The surface covered by this binder is a patch of short helices and loops on a TetR family transcriptional regulator from Acetobacteraceae. A leucine, a tyrosine and a proline offer nonpolar surface, alongside arginines, serines and a threonine. The binder is an 82-residue minibinder that meets the patch with its second and third helices and the loop between them. Every structure and binding outcome here comes from computation rather than experiment.

Target sequence: MLRDEYAAQTRQRIIEAFIALLEESEDGSISTSALAKKAGVSLRTVYRYFPSRDHLLAATADWLNTEVFGLASQDDTDDVVKGFQVAAGKFDSRPDLARILALTRIGRSMRSTFRNELAVRRRKVLWRNTPDISASDRLRAEAVLACLDNVLSWLTLREEFGMDGKDIGATIGWAMELVLSETRRSVQAGKKKP

Starting binder: GPFDVDKDSGKLKSAAEAIEYLDKVVEYADEQGLFNSALVPAYIFLYDFIEEAGADQGLLEIGKADIRAFYRFIEYLEELAQ

Predicted starting complex, target first:
Amino acid sequence: MLRDEYAAQTRQRIIEAFIALLEESEDGSISTSALAKKAGVSLRTVYRYFPSRDHLLAATADWLNTEVFGLASQDDTDDVVKGFQVAAGKFDSRPDLARILALTRIGRSMRSTFRNELAVRRRKVLWRNTPDISASDRLRAEAVLACLDNVLSWLTLREEFGMDGKDIGATIGWAMELVLSETRRSVQAGKKKP
Amino acid sequence: GPFDVDKDSGKLKSAAEAIEYLDKVVEYADEQGLFNSALVPAYIFLYDFIEEAGADQGLLEIGKADIRAFYRFIEYLEELAQ
């Protein structure tokens, strides 16, 4: 128990140090030795827990997705819109970290698993709420929603329009609702064909 | 160099200096993209061996073949650092 708890605490300190260095960085380039220094551990200890950069990135991505930028309920159309609104607030609370995740190669790599999970959730919501949607209309809705439900949309509105997380969440949420509403309208219109 | 042995005691002259040098070489190799996960077991082994050899002459004698192989690895990294 105590040995496992100590090891878990040390591993977590390394992950948190990596996140802090990412947040402080301009380009997301973090050496393993800088990580060891920030975490207050030996270089050997970092390699013991994370033998490769990929091990570190996977663990960091898991932590970011669950504990820093975790999302709302899984199974509701309102949850997709509300999920982004919550995320926009969390991006706004750590804007330097969110910016690094949006703009850097390392950030894109860490987001990919999370992006796949969000895509699955959006597909489930579309299928549940508009089961009669055509394949082409589903793809169009999925593509546009993926663009909107994105840290890049938050960044664009923040930097180009000076919006805060609440305004960004409301603006993108409004656009997401329009896409969902049009999808329902399109299905209903298709049912009325001669 | 940093792995010099004191003739009278048979121990490394300074385990701390040897580890510091090893870490600097690994840091440089990592920065150059030349230190990957395949080298981690060798790095950990040498780190642990340096700590033990600083305290145990018999261990140094037993590990000479492993030390020689890893010494050539260190020389390779040093050539890249120059």

Each variant is made from, and compared with, the reference: the best design so far, initially the starting binder.

V26A+I44V shortens two nonpolar binder residues: Val26 in helix 2, which rests against target Leu43 and Tyr47, and Ile44 in helix 3, which lies along target Arg44 and Arg48. This pair within the binding region is predicted to disfavor binding. The variant has no reliable bound arrangement. Lost packing is a plausible cause, though neither substitution is tested alone.

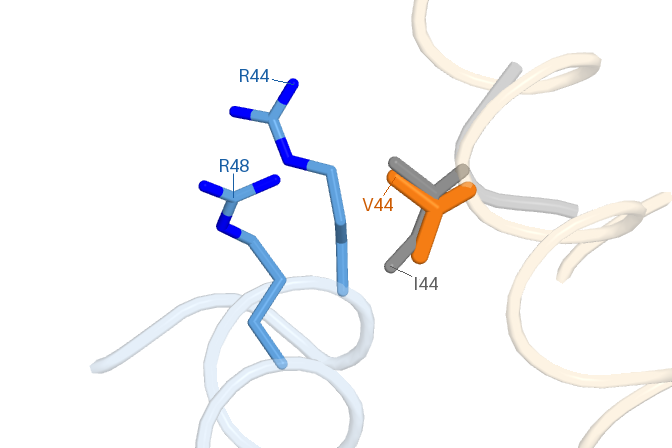
I44V beside target Arg44 and Arg48, with the old side chain in gray, the new one in orange and target residues in blue. Only one of the repeated predictions is pictured each time, with dashes for its possible hydrogen bonds; only those that persist from model to model count as bonds in the text.

F35A+I44M removes the ring of binder Phe35, a loop residue touching target Tyr47, and puts a flexible methionine where Ile44 meets the target arginines. Predicted affinity goes down. The placement of the binder is uncertain, so new contacts cannot show which substitution is responsible.

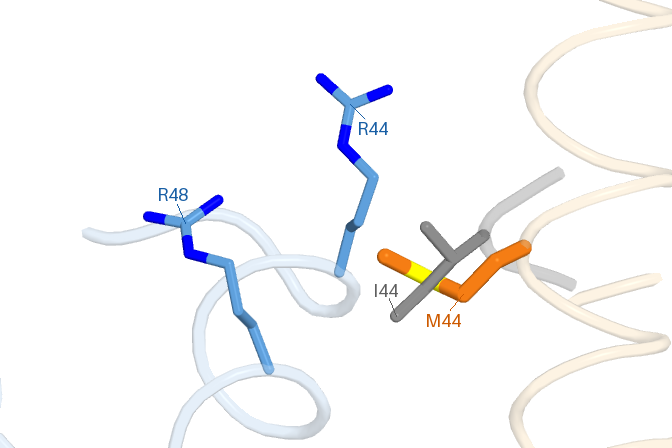
I44M beside target Arg44 and Arg48.

E27K+F35A+I44M combines the same pair with a charge reversal at binder Glu27, which sits in helix 2 against target Ser33. Owing to these substitutions, the modelled complex weakens, and its geometry is unresolved. Lysine may be unwelcome near an arginine-rich surface, but the other two substitutions already fare worse without it.

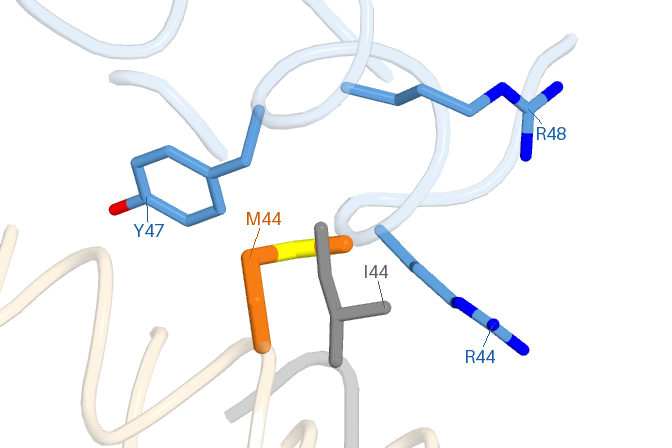
I44M with target Arg44, Tyr47 and Arg48.

S37F+Y43D+D48E alters the binder's loop and helix 3. Ser37 touches target Pro51 and Ser52; Tyr43 lies against target Arg44 and Tyr47 and hydrogen-bonds to that arginine's backbone; Asp48 forms a salt bridge with its side chain. These interface substitutions are expected to disfavor binding. No dependable pose emerges. One possible reason is that aspartate has neither the ring nor the reach of tyrosine.

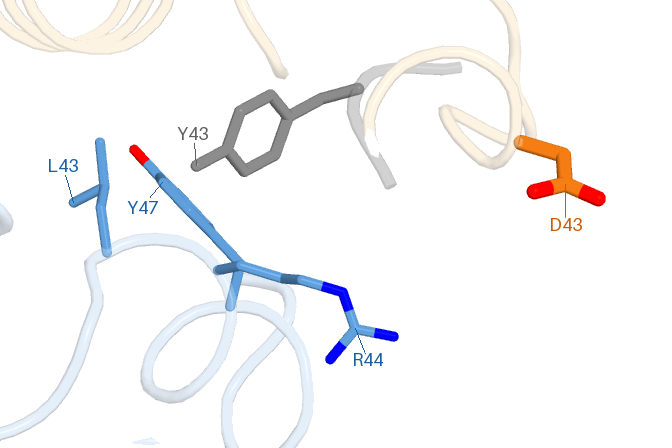
Y43D, overlaid on the reference pose, with target Leu43, Arg44 and Tyr47.

F35Y+V40L adds a hydroxyl to binder Phe35, next to target Tyr47, and lengthens binder Val40, which nestles against target Tyr47 and Pro51 from helix 3. Computed affinity falls. The binder cannot be placed with confidence, so crowding around the target tyrosine is only a possible explanation.

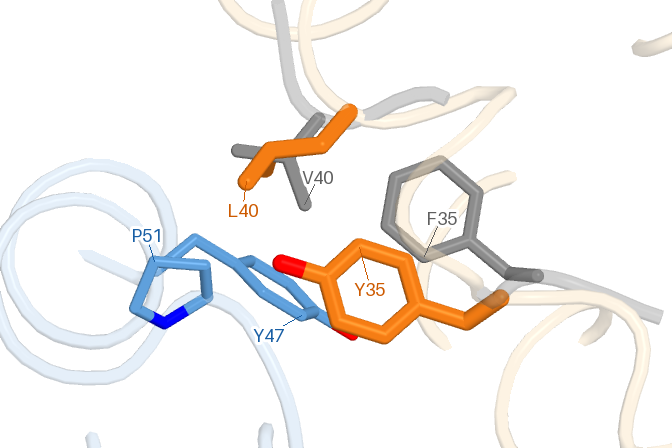
F35Y+V40L, overlaid on the reference pose, with target Tyr47 and Pro51.

Y43F+D48P changes both binder residues that make polar links to target Arg44: Tyr43 to its backbone and Asp48 to its side chain. With this pair, the complex is predicted to weaken. No bound geometry is well supported, but neither new side chain could make the old link, and proline may also distort helix 3.

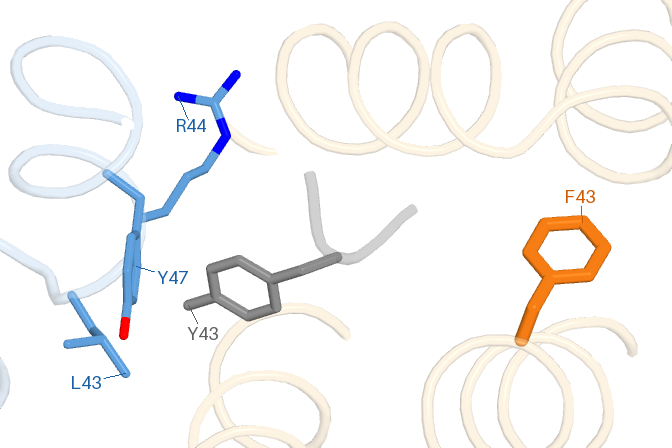
Y43F, overlaid on the reference pose, with target Leu43, Arg44 and Tyr47.

D23I+F35Y+Y47F makes binder Asp23, a helix 2 neighbor of target Leu43, nonpolar. It also adds a hydroxyl to binder Phe35, by target Tyr47, and removes one from the binder's own Tyr47, which leans on target Arg44 from helix 3. In the prediction, this set disfavors binding. The pose is too uncertain to explain why, although F35Y is shared with an earlier weaker variant.

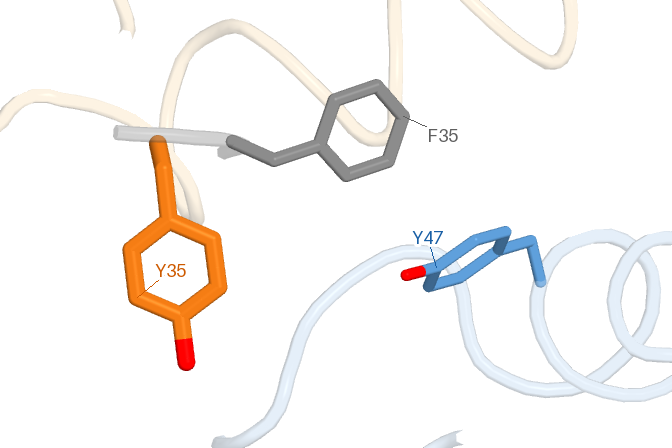
F35Y beside target Tyr47.

D23Q+F35V+I44L neutralizes binder Asp23 by target Leu43, shrinks binder Phe35 by target Tyr47, and moves the branch point of binder Ile44 by target Arg44 and Arg48. Expected affinity drops. There are no trustworthy new contacts to inspect. Leucine may fit the arginine stems less well than isoleucine, but its effect cannot be separated from the others.

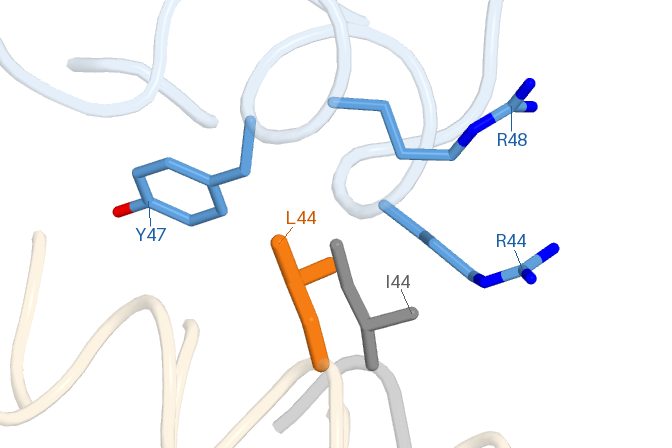
I44L with target Arg44, Tyr47 and Arg48.

D23S+E27Y+Y47W trims binder Asp23 and puts large rings in place of binder Glu27 and Tyr47. The old residues touch target Leu43, Ser33 and Arg44, respectively. As a result of these substitutions, the computed complex weakens. It has no settled arrangement, perhaps because the added bulk is hard to accommodate.

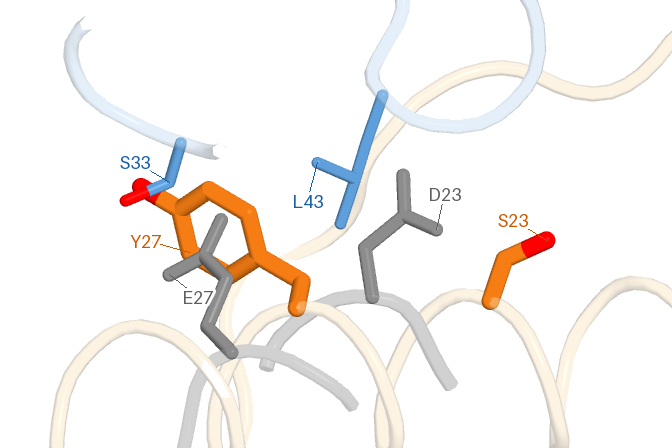
D23S+E27Y with target Ser33 and Leu43.

V26M+D30E lengthens two side chains in binder helix 2. Val26 touches target Leu43 and Tyr47, while Asp30 hydrogen-bonds to target Thr32 and Tyr47. This pair within the binding region is predicted to favor binding strongly, and the variant becomes the reference.

Binder Glu30 hydrogen-bonds to both the backbone and side chain of target Thr32 and forms a salt bridge with target Arg53, giving up the bond to the tyrosine. Binder Met26 lies against target Tyr47, and binder Glu27 gains a hydrogen bond to target Ser33. Glutamate's extra methylene probably brings its charge within reach of the arginine, though methionine may share the credit.

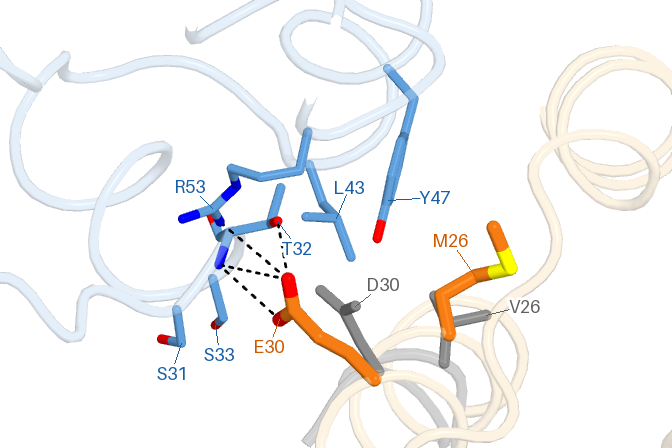
V26M+D30E with target Ser31, Thr32, Ser33, Leu43, Tyr47 and Arg53.

K7E+G54D introduces acids at binder Lys7 in helix 1 and Gly54 in a loop, neither of which has a lasting contact with the target. Predicted affinity is about flat, and the reference is kept. The new residues also stay off the interface, which likely explains the result. Binder Ile44 loses its contact with target Arg44 at no evident cost.

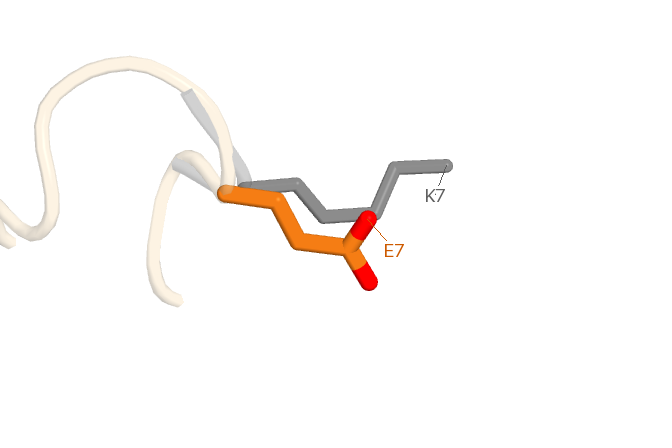
K7E, with no target residue near enough to be drawn.

M26I+I44E puts a branched residue at binder Met26, against target Tyr47, and an acid at binder Ile44, against target Arg44 and Arg48. Owing to this pair, the modelled complex weakens greatly and loses its defined pose. An acid near arginines can look attractive, but this position may need to cover their nonpolar stems. The loss of methionine's reach could also matter.

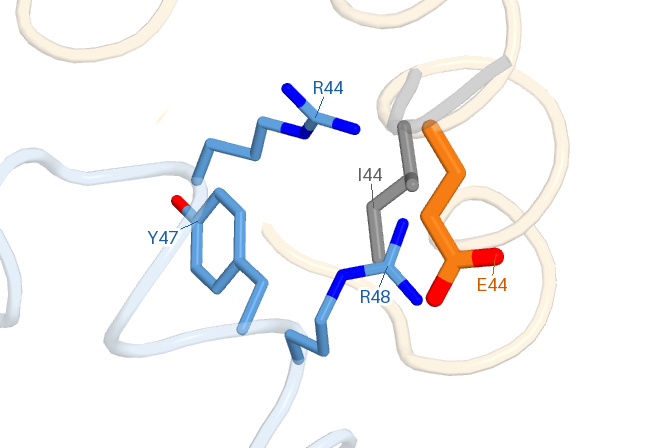
I44E with target Arg44, Tyr47 and Arg48.

E30A+F35N+Y47Q removes the binder carboxylate that engages target Thr32 and Arg53. It also puts amides in place of binder Phe35 and Tyr47, which touch target Tyr47 and Arg44, respectively. These interface substitutions are computed to disfavor binding heavily.

Binder Ala30 only grazes target Tyr47, Asn35 has no stable partner, and Gln47 still rests on target Arg44. Binder Ile44 loses that arginine, while salt bridges appear from binder Asp48 to target Arg48 and from binder Glu51 to target Arg44. The missing Glu30 network is the likeliest cost, and new charge pairs elsewhere apparently do not make up for it.

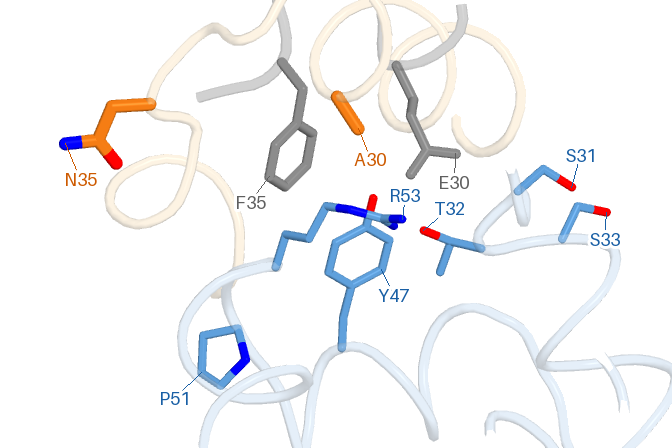
E30A+F35N with target Thr32, Tyr47, Pro51 and Arg53 among the residues drawn.

F35Y+V40L+Y47Q enlarges binder Phe35 and Val40, both against target Tyr47, and replaces the binder Tyr47 ring that lies on target Arg44. Predicted affinity falls sharply, and no convincing pose remains. F35Y+V40L is also unfavorable in the starting binder, which suggests that the pair fits poorly in either setting.

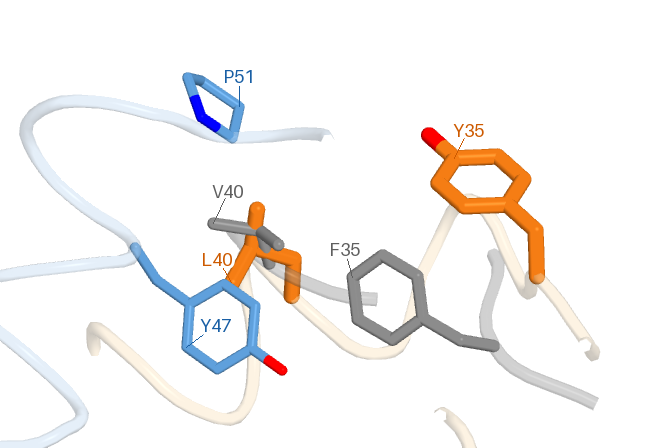
F35Y+V40L with target Tyr47 and Pro51.

E27N+D48Y replaces two binder acids: Glu27, hydrogen-bonded to target Ser33, and Asp48, paired with target Arg44. With these substitutions, the complex is expected to be much weaker. Its arrangement is uncertain, but tyrosine cannot keep the salt bridge, which offers a plausible reason.

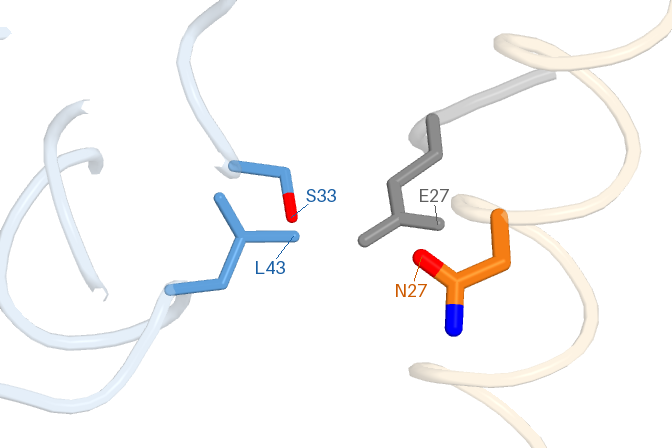
E27N, overlaid on the reference pose, with target Ser33 and Leu43.

E27H+I44T+D48F replaces the same two acids with rings and puts a small polar residue at binder Ile44, along target Arg44 and Arg48. This set within the binding region is predicted to disfavor binding strongly. New contacts cannot be assigned reliably. Losing both charge pairing and nonpolar cover around target Arg44 may be the cause.

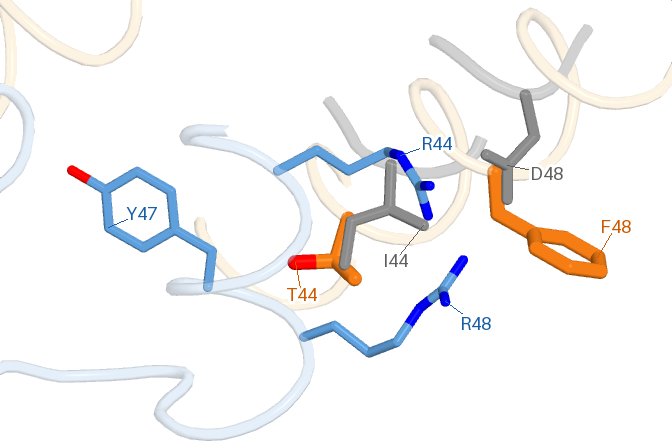
I44T+D48F with target Arg44, Tyr47 and Arg48.

S14T+E27A+F35V changes binder Ser14, a loop residue with no steady target partner, and shrinks binder Glu27 and Phe35, which contact target Ser33 and Tyr47, respectively. Computed affinity rises sharply, and this variant becomes the reference.

Binder Thr14 stays off the interface, while Ala27 and Val35 only brush the old partners. The gains appear elsewhere: binder Met26 now reaches target Leu43, Glu30 sits against target Thr32, and Ile44 meets target Tyr47. Smaller side chains may let the helices settle more closely, though no substitution is isolated. F35V also occurs in a weaker variant, so it is no guarantee of improvement. The hydrogen bond to target Ser33 appears dispensable, which points toward Asp48 as the more important loss in E27N+D48Y.

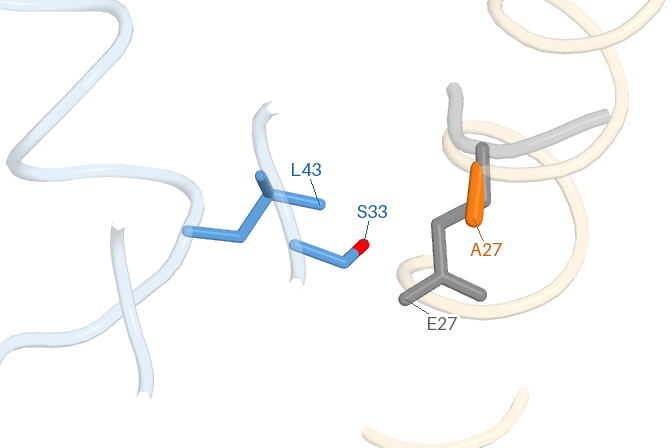
E27A with target Ser33 and Leu43.

D23P+M26Y+Y47E changes binder Asp23, next to target Leu43; binder Met26, against target Leu43 and Tyr47; and binder Tyr47, on target Arg44. Owing to these substitutions, the predicted complex weakens greatly, with no clear bound position. Proline may disturb helix 2, tyrosine may crowd the methionine site, and glutamate offers no ring to lay against the arginine.

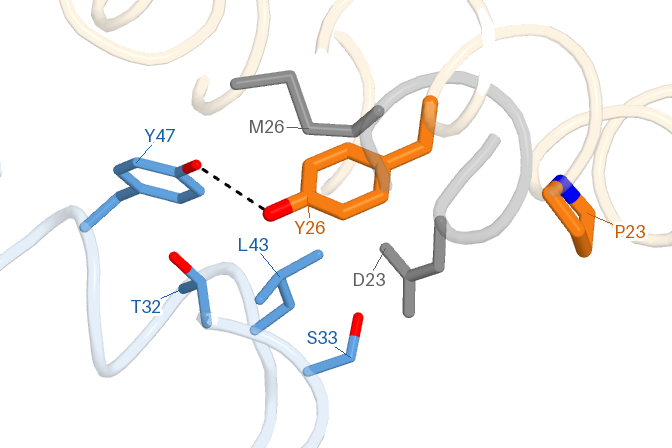
D23P+M26Y with target Thr32, Ser33, Leu43 and Tyr47.

The best design overall carries S14T+V26M+E27A+D30E+F35V. It is predicted to bind far better than the starting binder, with a confidently modelled interface.

Final binder: GPFDVDKDSGKLKTAAEAIEYLDKVMAYAEEQGLVNSALVPAYIFLYDFIEEAGADQGLLEIGKADIRAFYRFIEYLEELAQ

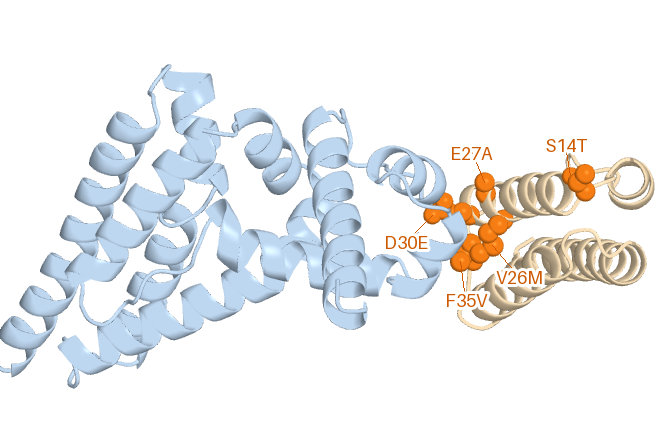
The whole final complex, with the target in pale blue, the binder in pale orange and side chains that differ from the start as orange spheres.

The predictions favor a binder that covers target Leu43, Tyr47 and Pro51 with nonpolar side chains and flanks that center with acids. In binder helix 2, this means a flexible Met26 on the leucine and tyrosine, and a Glu30 long enough to engage target Thr32 and Arg53, with Asp23 retained beside the leucine. In binder helix 3, a compact Val40 meets the tyrosine and proline, and Ile44 spans the tyrosine and target Arg44 and Arg48. Target Arg44 is further held by the rings of binder Tyr43 and Tyr47, a backbone hydrogen bond from Tyr43, and a salt bridge from Asp48.

Small residues at binder positions 27 and 35 are favored in this setting. The predictions argue against combinations that remove the acids at binder positions 30 or 48, make position 44 polar, enlarge position 40, replace the two interface tyrosines or put proline in a contacting helix. Because every variant changes several residues, these preferences are firmer for the combinations than for any single position.